The target is a cyclophilin TM1367-like domain-containing protein from Nitrososphaerota.

Target sequence: MSSKDKILQSRTLSYQKIMLDVRGVSIRLHLKRHLAPRTVRRILASLPLRGHVHSLGQMVYINAEIKSSLERGRDDFSAGDIAFLPGQQCLCFIVGDYDTKKLMTPLGVMEGDISILKSLQSGDTMSIYEDTT

Starting minibinder sequence: NEERRRERAEELEDQLYEALYLLERFLENGPSPARRRKITRKFERLIRELDAFEGSEELEKQAAEIRRAAEELFAAFLAL

This is the structural model for those sequences.
Amino acid sequence: MSSKDKILQSRTLSYQKIMLDVRGVSIRLHLKRHLAPRTVRRILASLPLRGHVHSLGQMVYINAEIKSSLERGRDDFSAGDIAFLPGQQCLCFIVGDYDTKKLMTPLGVMEGDISILKSLQSGDTMSIYEDTT
Amino acid sequence: NEERRRERAEELEDQLYEALYLLERFLENGPSPARRRKITRKFERLIRELDAFEGSEELEKQAAEIRRAAEELFAAFLAL
Repeated sequence: MSSKDKILQSRTLSYQKIMLDVRGVSIRLHLKRHLAPRTVRRILASLPLRGHVHSLGQMVYINAEIKSSLERGRDDFSAGDIAFLPGQQCLCFIVGDYDTKKLMTPLGVMEGDISILKSLQSGDTMSIYEDTT
Repeated sequence: NEERRRERAEELEDQLYEALYLLERFLENGPSPARRRKITRKFERLIRELDAFEGSEELEKQAAEIRRAAEELFAAFLAL
């Protein structure tokens, strides 16, 4: 195995799997610890999380009451991305291409079909918890 | 106290992932003497701090695992 391959393989070992449940649908989330080690660690330490759903354009979010400074902030995200908005302490789930005027911490990606997120309404809640399976 | 030592072990683990990110960027953006020096200093500092780490048997075992991973990545980097 080449040195480059060893480094790339170590990257995949940094992924942390957690679950999102909403309206009876489960979505696996892959957090990438090497992108945002401190923010990911603090999210994992706060699980389980439960929150009221909010929508803004191509983004669904919950307030998470997690204090973490911006890590490797970006202002462009695509459908399937997970991000953290430090100033509002929001855990954000991106459902379409999204240019934000504020930088957000990239956290990782959602796996599989995320279409349910586009139909969520005021009054819906999410649960986020460790994947023990 | 043990709480402070646990927090320090977590910070060293964060630094391992920061170093891994720098290696990923190095592979994508290509080498330069400045990038090599930055990555070298990052790994050397991390390994020295892991060598100096003291704590409970559990925490020292955790630090040893982090050190082993750091050494493997550093060796792979030096071979580039």

All structures and binding effects here are computed rather than measured, and they may be mistaken.

## Step 1: Tyr17→Glu

Q: What does Tyr17→Glu, in the binder's first helix, do to binding?

A: Predicted binding is reduced. Tyr17 lies against the target's Ser14, Arg33, His34 and Pro37, and with glutamate the complex cannot be modelled with confidence. A negative charge might seem to suit Arg33, but it probably cannot replace the ring's broad packing surface. The starting sequence remains the working design.

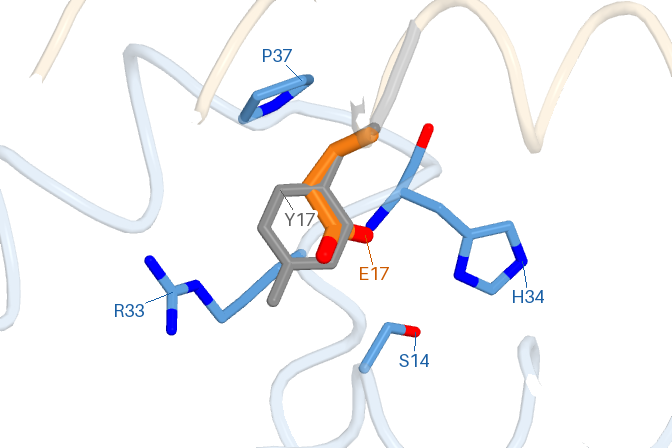
Tyr17→Glu is laid onto the earlier design's pose, with the old side chain gray, the new one orange, and target Ser14, Arg33, His34 and Pro37 blue. Each close-up shows one of several predicted models, with close polar atoms joined by dashes; the text goes by what most predictions agree on, which may be fewer bonds.

## Step 2: Leu27→Ala

Q: How does the design fare with Leu27→Ala, further along the same helix?

A: The mutation is predicted to impair binding and is dropped. Leu27 rests on the target's Lys4, Ile7 and Leu8, while the alanine variant finds no reliable placement. A methyl group is probably too short to cover this largely nonpolar patch.

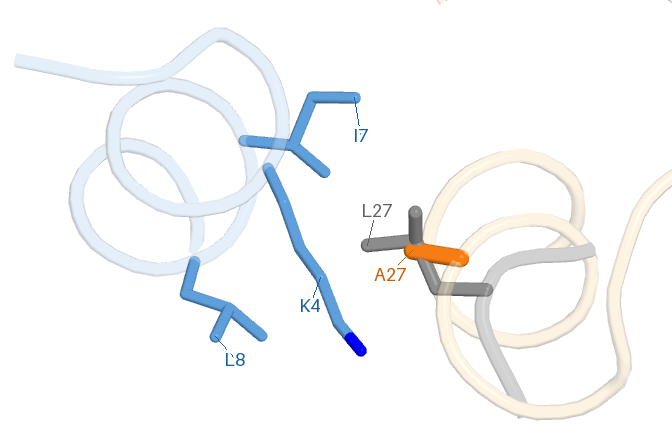
Leu27→Ala is shown beside target Lys4, Ile7 and Leu8.

## Step 3: Asp14→Phe

Q: What happens when Asp14→Phe puts an aromatic ring on the first helix?

A: Predicted binding is essentially unchanged, so Asp14 stays. The aspartate touches target Pro37 and forms a salt bridge with Arg41, whereas phenylalanine packs against Pro37, Arg38 and Arg41. Binder Glu18 loses its bridge to target Arg38, and target Ser10 trades binder Leu20 for Leu73. The added packing may offset the lost charge pairing.

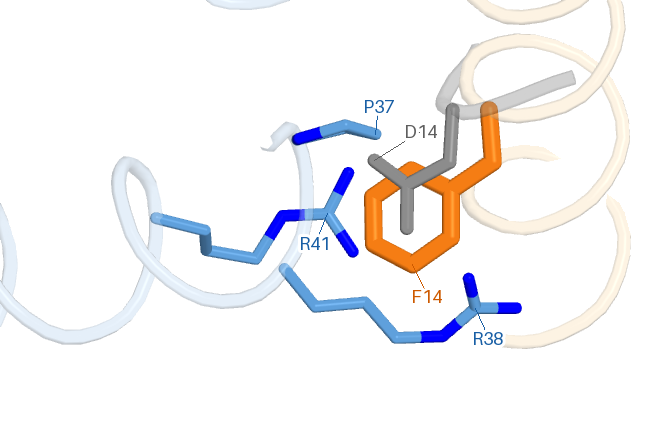
Asp14→Phe appears with target Pro37, Arg38 and Arg41.

## Step 4: Leu27→Glu

Q: What is the effect of Leu27→Glu?

A: It reduces predicted binding, and Leu27 is retained. No dependable pose emerges, although glutamate could in principle pair with target Lys4. Together with the alanine result, this suggests that target Ile7 and Leu8 need a sizeable hydrophobic partner.

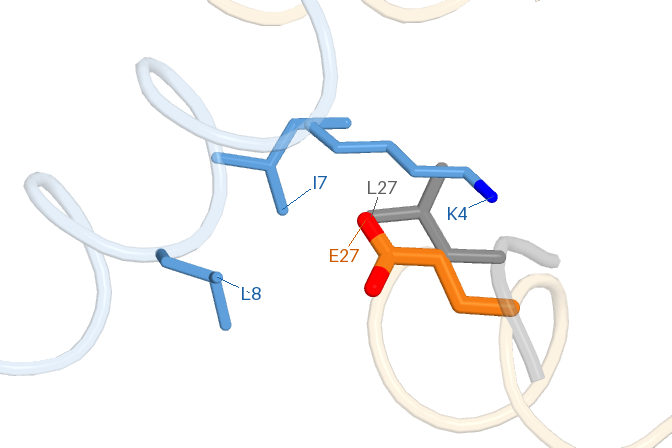
Leu27→Glu is drawn next to target Lys4, Ile7 and Leu8.

## Step 5: Ala76→Lys

Q: How does Ala76→Lys, in the binder's third helix, affect binding?

A: Predicted binding is reduced, so alanine stays. Ala76 sits against target Ser3 and Ile7, and its backbone hydrogen-bonds to Ser3. With lysine, the binder's placement becomes uncertain. A long, positive side chain may crowd this close approach and be repelled by the target's nearby lysines.

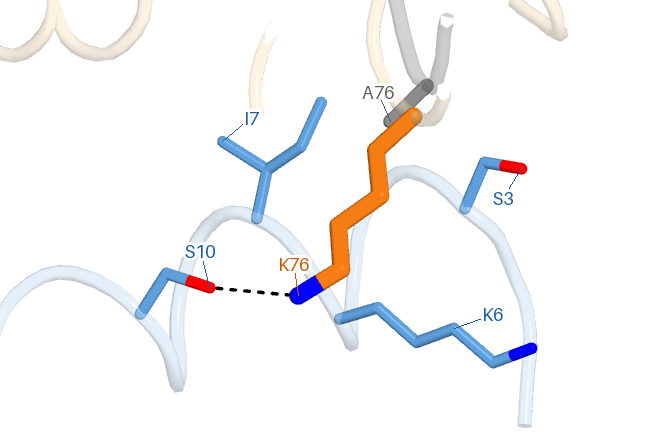
Ala76→Lys is shown with target Ser3, Lys6, Ile7 and Ser10.

## Step 6: Tyr17→His

Q: What follows from exchanging one ring for another with Tyr17→His?

A: Predicted binding stays about level, and the working design keeps tyrosine. Histidine still packs against target Ser14, Arg33 and Pro37 and adds a hydrogen bond to Ser14. Target His34 loses contact with both this position and binder Leu20, and binder Tyr21 leaves target Leu35. A smaller ring seems to preserve enough packing, perhaps helped by the hydrogen bond.

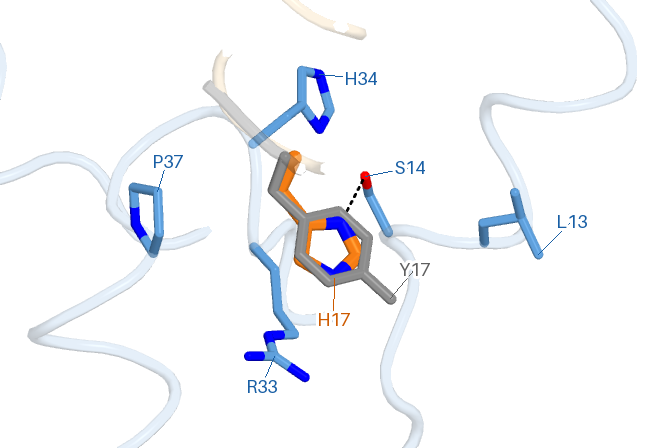
Tyr17→His appears among target Leu13, Ser14, Arg33, His34 and Pro37.

## Step 7: Leu23→Glu

Q: What does Leu23→Glu do in the first helix?

A: It is predicted to impair binding and is set aside. Leu23 touches only Ile7 on the target, yet the variant has no convincing bound arrangement. A carboxylate is likely a poor neighbour for that hydrocarbon side chain.

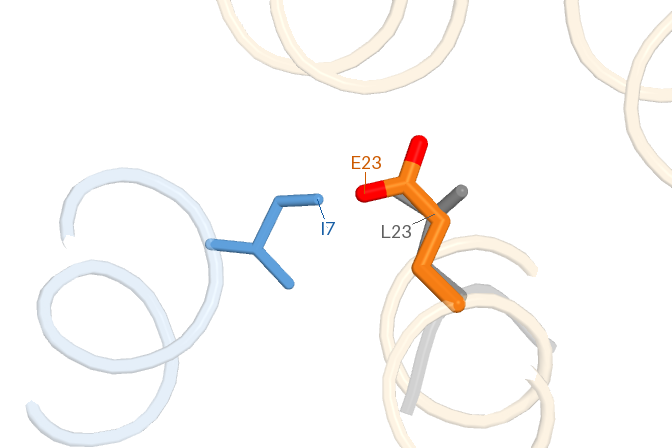
Leu23→Glu is drawn beside target Ile7.

## Step 8: Tyr17→Asp

Q: How does the binder respond to Tyr17→Asp?

A: Its predicted binding is reduced, so Tyr17 remains. As with glutamate, no trustworthy pose is found. Both acids fall short where histidine holds level, which suggests that the surface from target Ser14 to Pro37 prefers a flat ring to a negative charge.

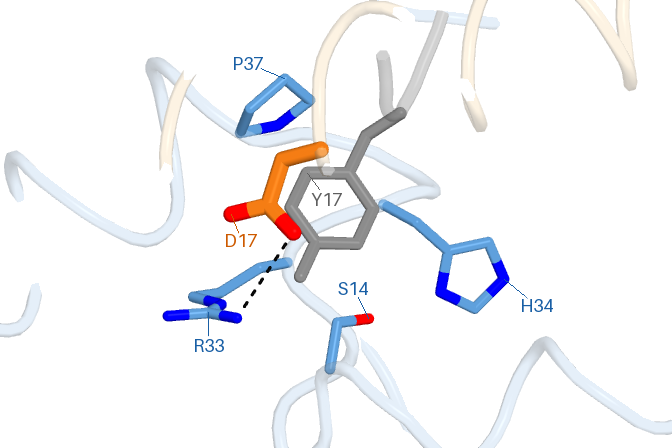
Tyr17→Asp is shown with target Ser14, Arg33, His34 and Pro37.

## Step 9: Leu23→Met

Q: What comes of Leu23→Met, a swap between hydrophobic residues?

A: Predicted binding is reduced, and the mutation is discarded. The model no longer settles on where the binder sits, so hydrophobicity alone appears insufficient. Branched leucine may fit target Ile7 better than flexible, unbranched methionine does.

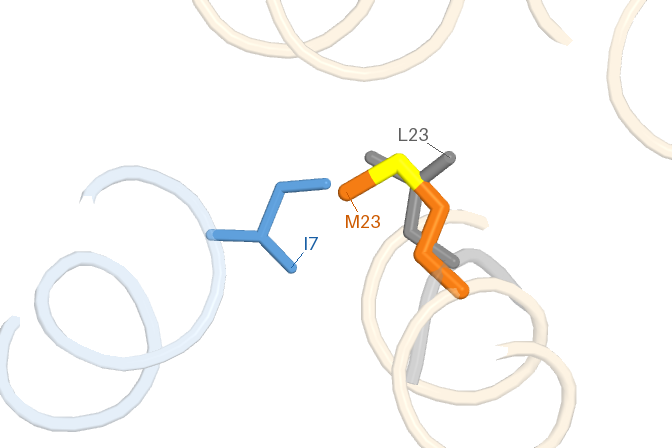
Leu23→Met appears next to target Ile7.

## Step 10: Asp14→Val

Q: What difference does Asp14→Val make?

A: It leaves predicted binding about unchanged and is not adopted. Valine keeps the contact with target Pro37 but gives up the salt bridge to Arg41, while binder Leu80 gains a contact with target Lys4. That bridge looks dispensable, possibly because binder Glu10 also pairs with Arg41.

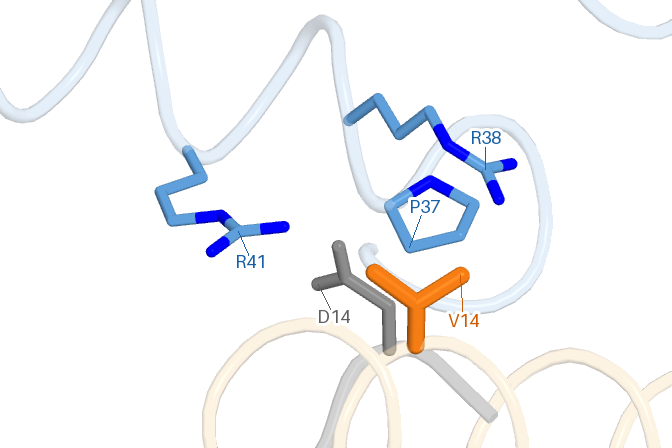
Asp14→Val is drawn with target Pro37, Arg38 and Arg41.

## Step 11: Leu23→Ala

Q: What happens with a smaller side chain, in Leu23→Ala?

A: The mutation is predicted to impair binding, so leucine stays. The bound pose is again uncertain, and alanine probably cannot reach target Ile7. With charged, flexible and small replacements all faring worse, leucine's particular shape seems to matter.

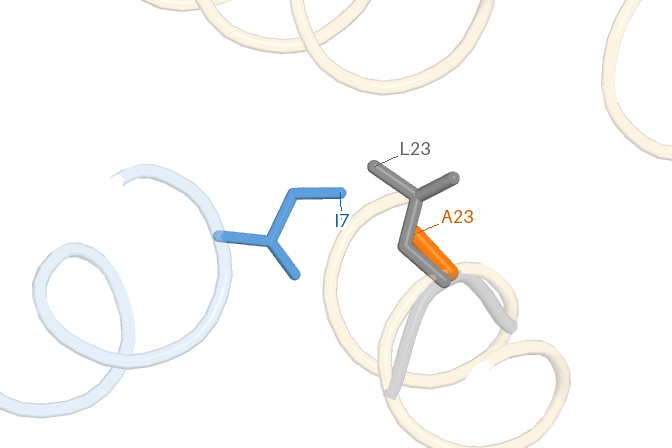
Leu23→Ala is shown beside target Ile7.

## Step 12: Glu13→Gln

Q: What is the result of removing a charge from the first helix with Glu13→Gln?

A: Predicted binding is effectively unchanged, and Glu13 is kept. The glutamate forms a salt bridge with target Arg33, which glutamine only grazes, and binder Tyr21 also loses touch with target Leu35. The bridge may contribute little because water competes well for exposed charges.

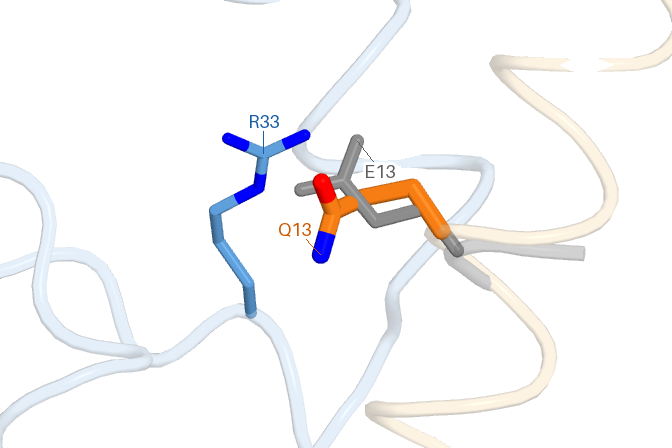
Glu13→Gln appears with target Arg33.

## Step 13: Glu18→Asp

Q: What does shortening an acid in the first helix, Glu18→Asp, do to binding?

A: Predicted binding is greatly improved, and this variant becomes the working design. Glu18 pairs only with target Arg38, in a helix. Asp18 keeps that salt bridge and also pairs with Arg72, in a target loop. The shorter side chain probably holds its carboxylate where the arginines can share it, with less flexibility to lose on binding.

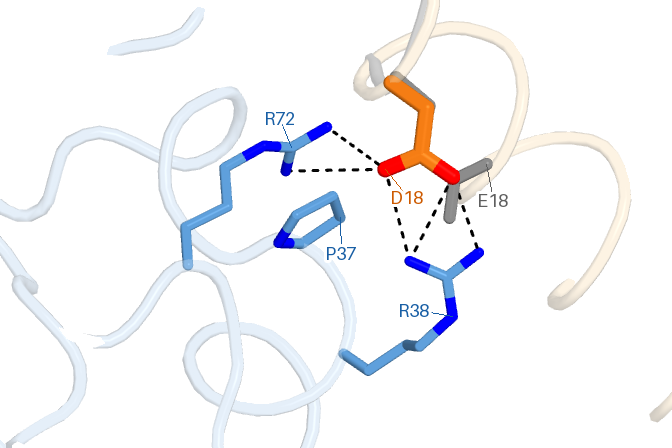
Glu18→Asp is drawn with target Pro37, Arg38 and Arg72.

## Step 14: Leu73→Phe

Q: How does the working design, now carrying Asp18, fare with Leu73→Phe in the third helix?

A: Predicted binding is sharply reduced, so Leu73 stays. Leucine packs against target Ile7, whereas phenylalanine meets Ser10 instead. Binder Leu20 loses target Arg11 and His34, and a new salt bridge from binder Glu72 to target Lys6 does not compensate. The bulky ring may disturb how the binder's helices sit, though the contacts alone do not explain so large a drop.

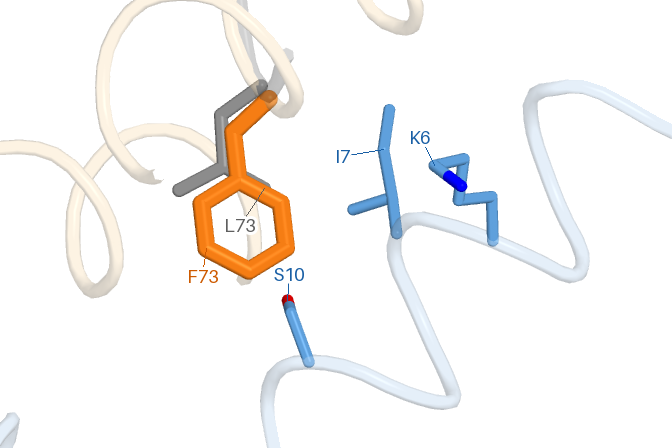
Leu73→Phe is shown with target Lys6, Ile7 and Ser10.

## Step 15: Glu24→Leu

Q: What happens when Glu24→Leu makes a charged position in the first helix hydrophobic?

A: The mutation is predicted to improve binding and joins Asp18 in the working design. Glu24 packs against target Arg11, forms a salt bridge with it and hydrogen-bonds to His34. Leucine gives up the polar bonds and packs against both residues, while binder Tyr17 gains a hydrogen bond to the backbone of target Leu13.

There are losses too: binder Leu20 leaves target Arg11, binder Leu73 leaves target Ile7, and binder Ala76 loses its hydrogen bond to target Ser3. Covering the arginine's hydrocarbon stem and the histidine ring may be worth more than pairing with them, since burying a carboxylate means stripping away its water.

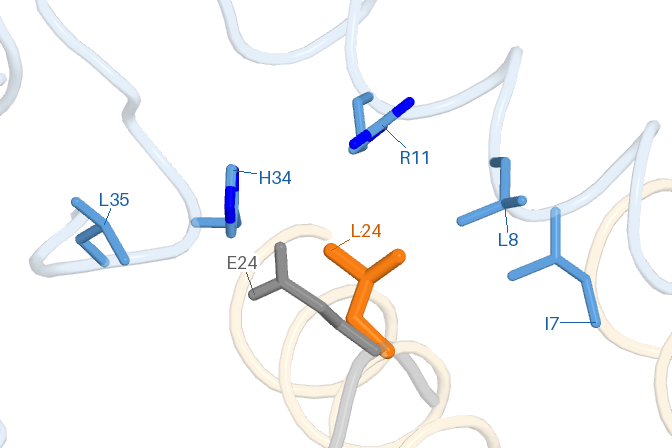
Glu24→Leu appears among target Ile7, Leu8, Arg11, His34 and Leu35.

## Step 16: Leu22→Asp

Q: What does Leu22→Asp, also in the first helix, do to the working design?

A: Predicted binding is about the same, and the mutation is not carried forward. Leu22 has no consistent contact with the target, and aspartate merely brushes target Arg72, while binder Leu73 regains target Ile7. The position probably lies too far to the side to form a useful salt bridge.

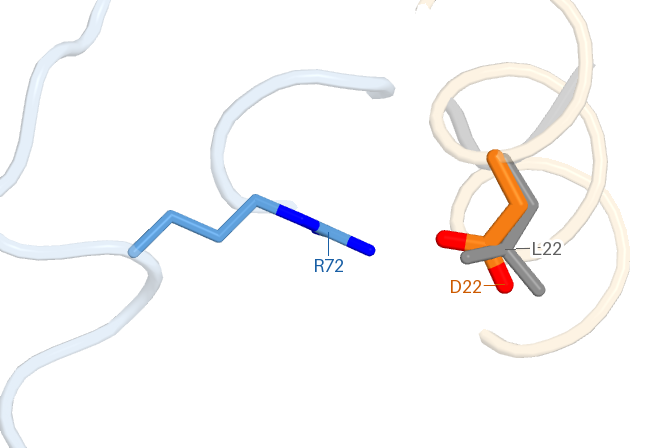
Leu22→Asp is drawn near target Arg72.

## What this target wants

The best design is Glu18→Asp/Glu24→Leu, with a confidently modelled interface and predicted binding greatly improved over the start.

Final sequence: NEERRRERAEELEDQLYDALYLLLRFLENGPSPARRRKITRKFERLIRELDAFEGSEELEKQAAEIRRAAEELFAAFLAL

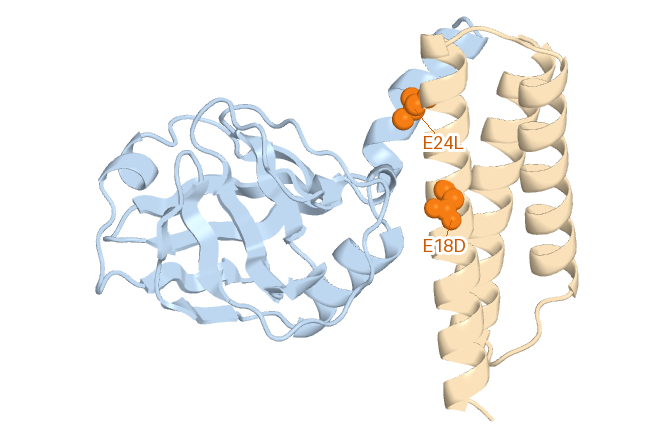
The whole final complex is shown with the target pale blue, the binder pale orange, and the side chains changed by Glu18→Asp/Glu24→Leu as orange spheres.

The predictions favor a binder whose first helix carries most of the interface. It needs a ring at position 17, tyrosine or histidine, against target Ser14, Arg33 and Pro37. Leucines suit position 23 against target Ile7, position 27 against Lys4, Ile7 and Leu8, and position 24 against Arg11 and His34. Binder Leu20 and Tyr21 also pack around target His34, though neither is tested by mutation. In the third helix, the predictions favor keeping alanine at 76 and leucine at 73.

Although the target's surface is rich in arginine, the placement of an acid appears to matter more than its presence. Aspartate at binder position 18, shared by target Arg38 and Arg72, gives the largest predicted gain, while the salt bridges from positions 13 and 14 can each be given up with little effect.

The predictions argue against acids at binder positions 17, 23 and 27, alanine at 23 or 27, and even methionine at 23. They also disfavor the larger side chains tried in the third helix, phenylalanine at 73 and lysine at 76.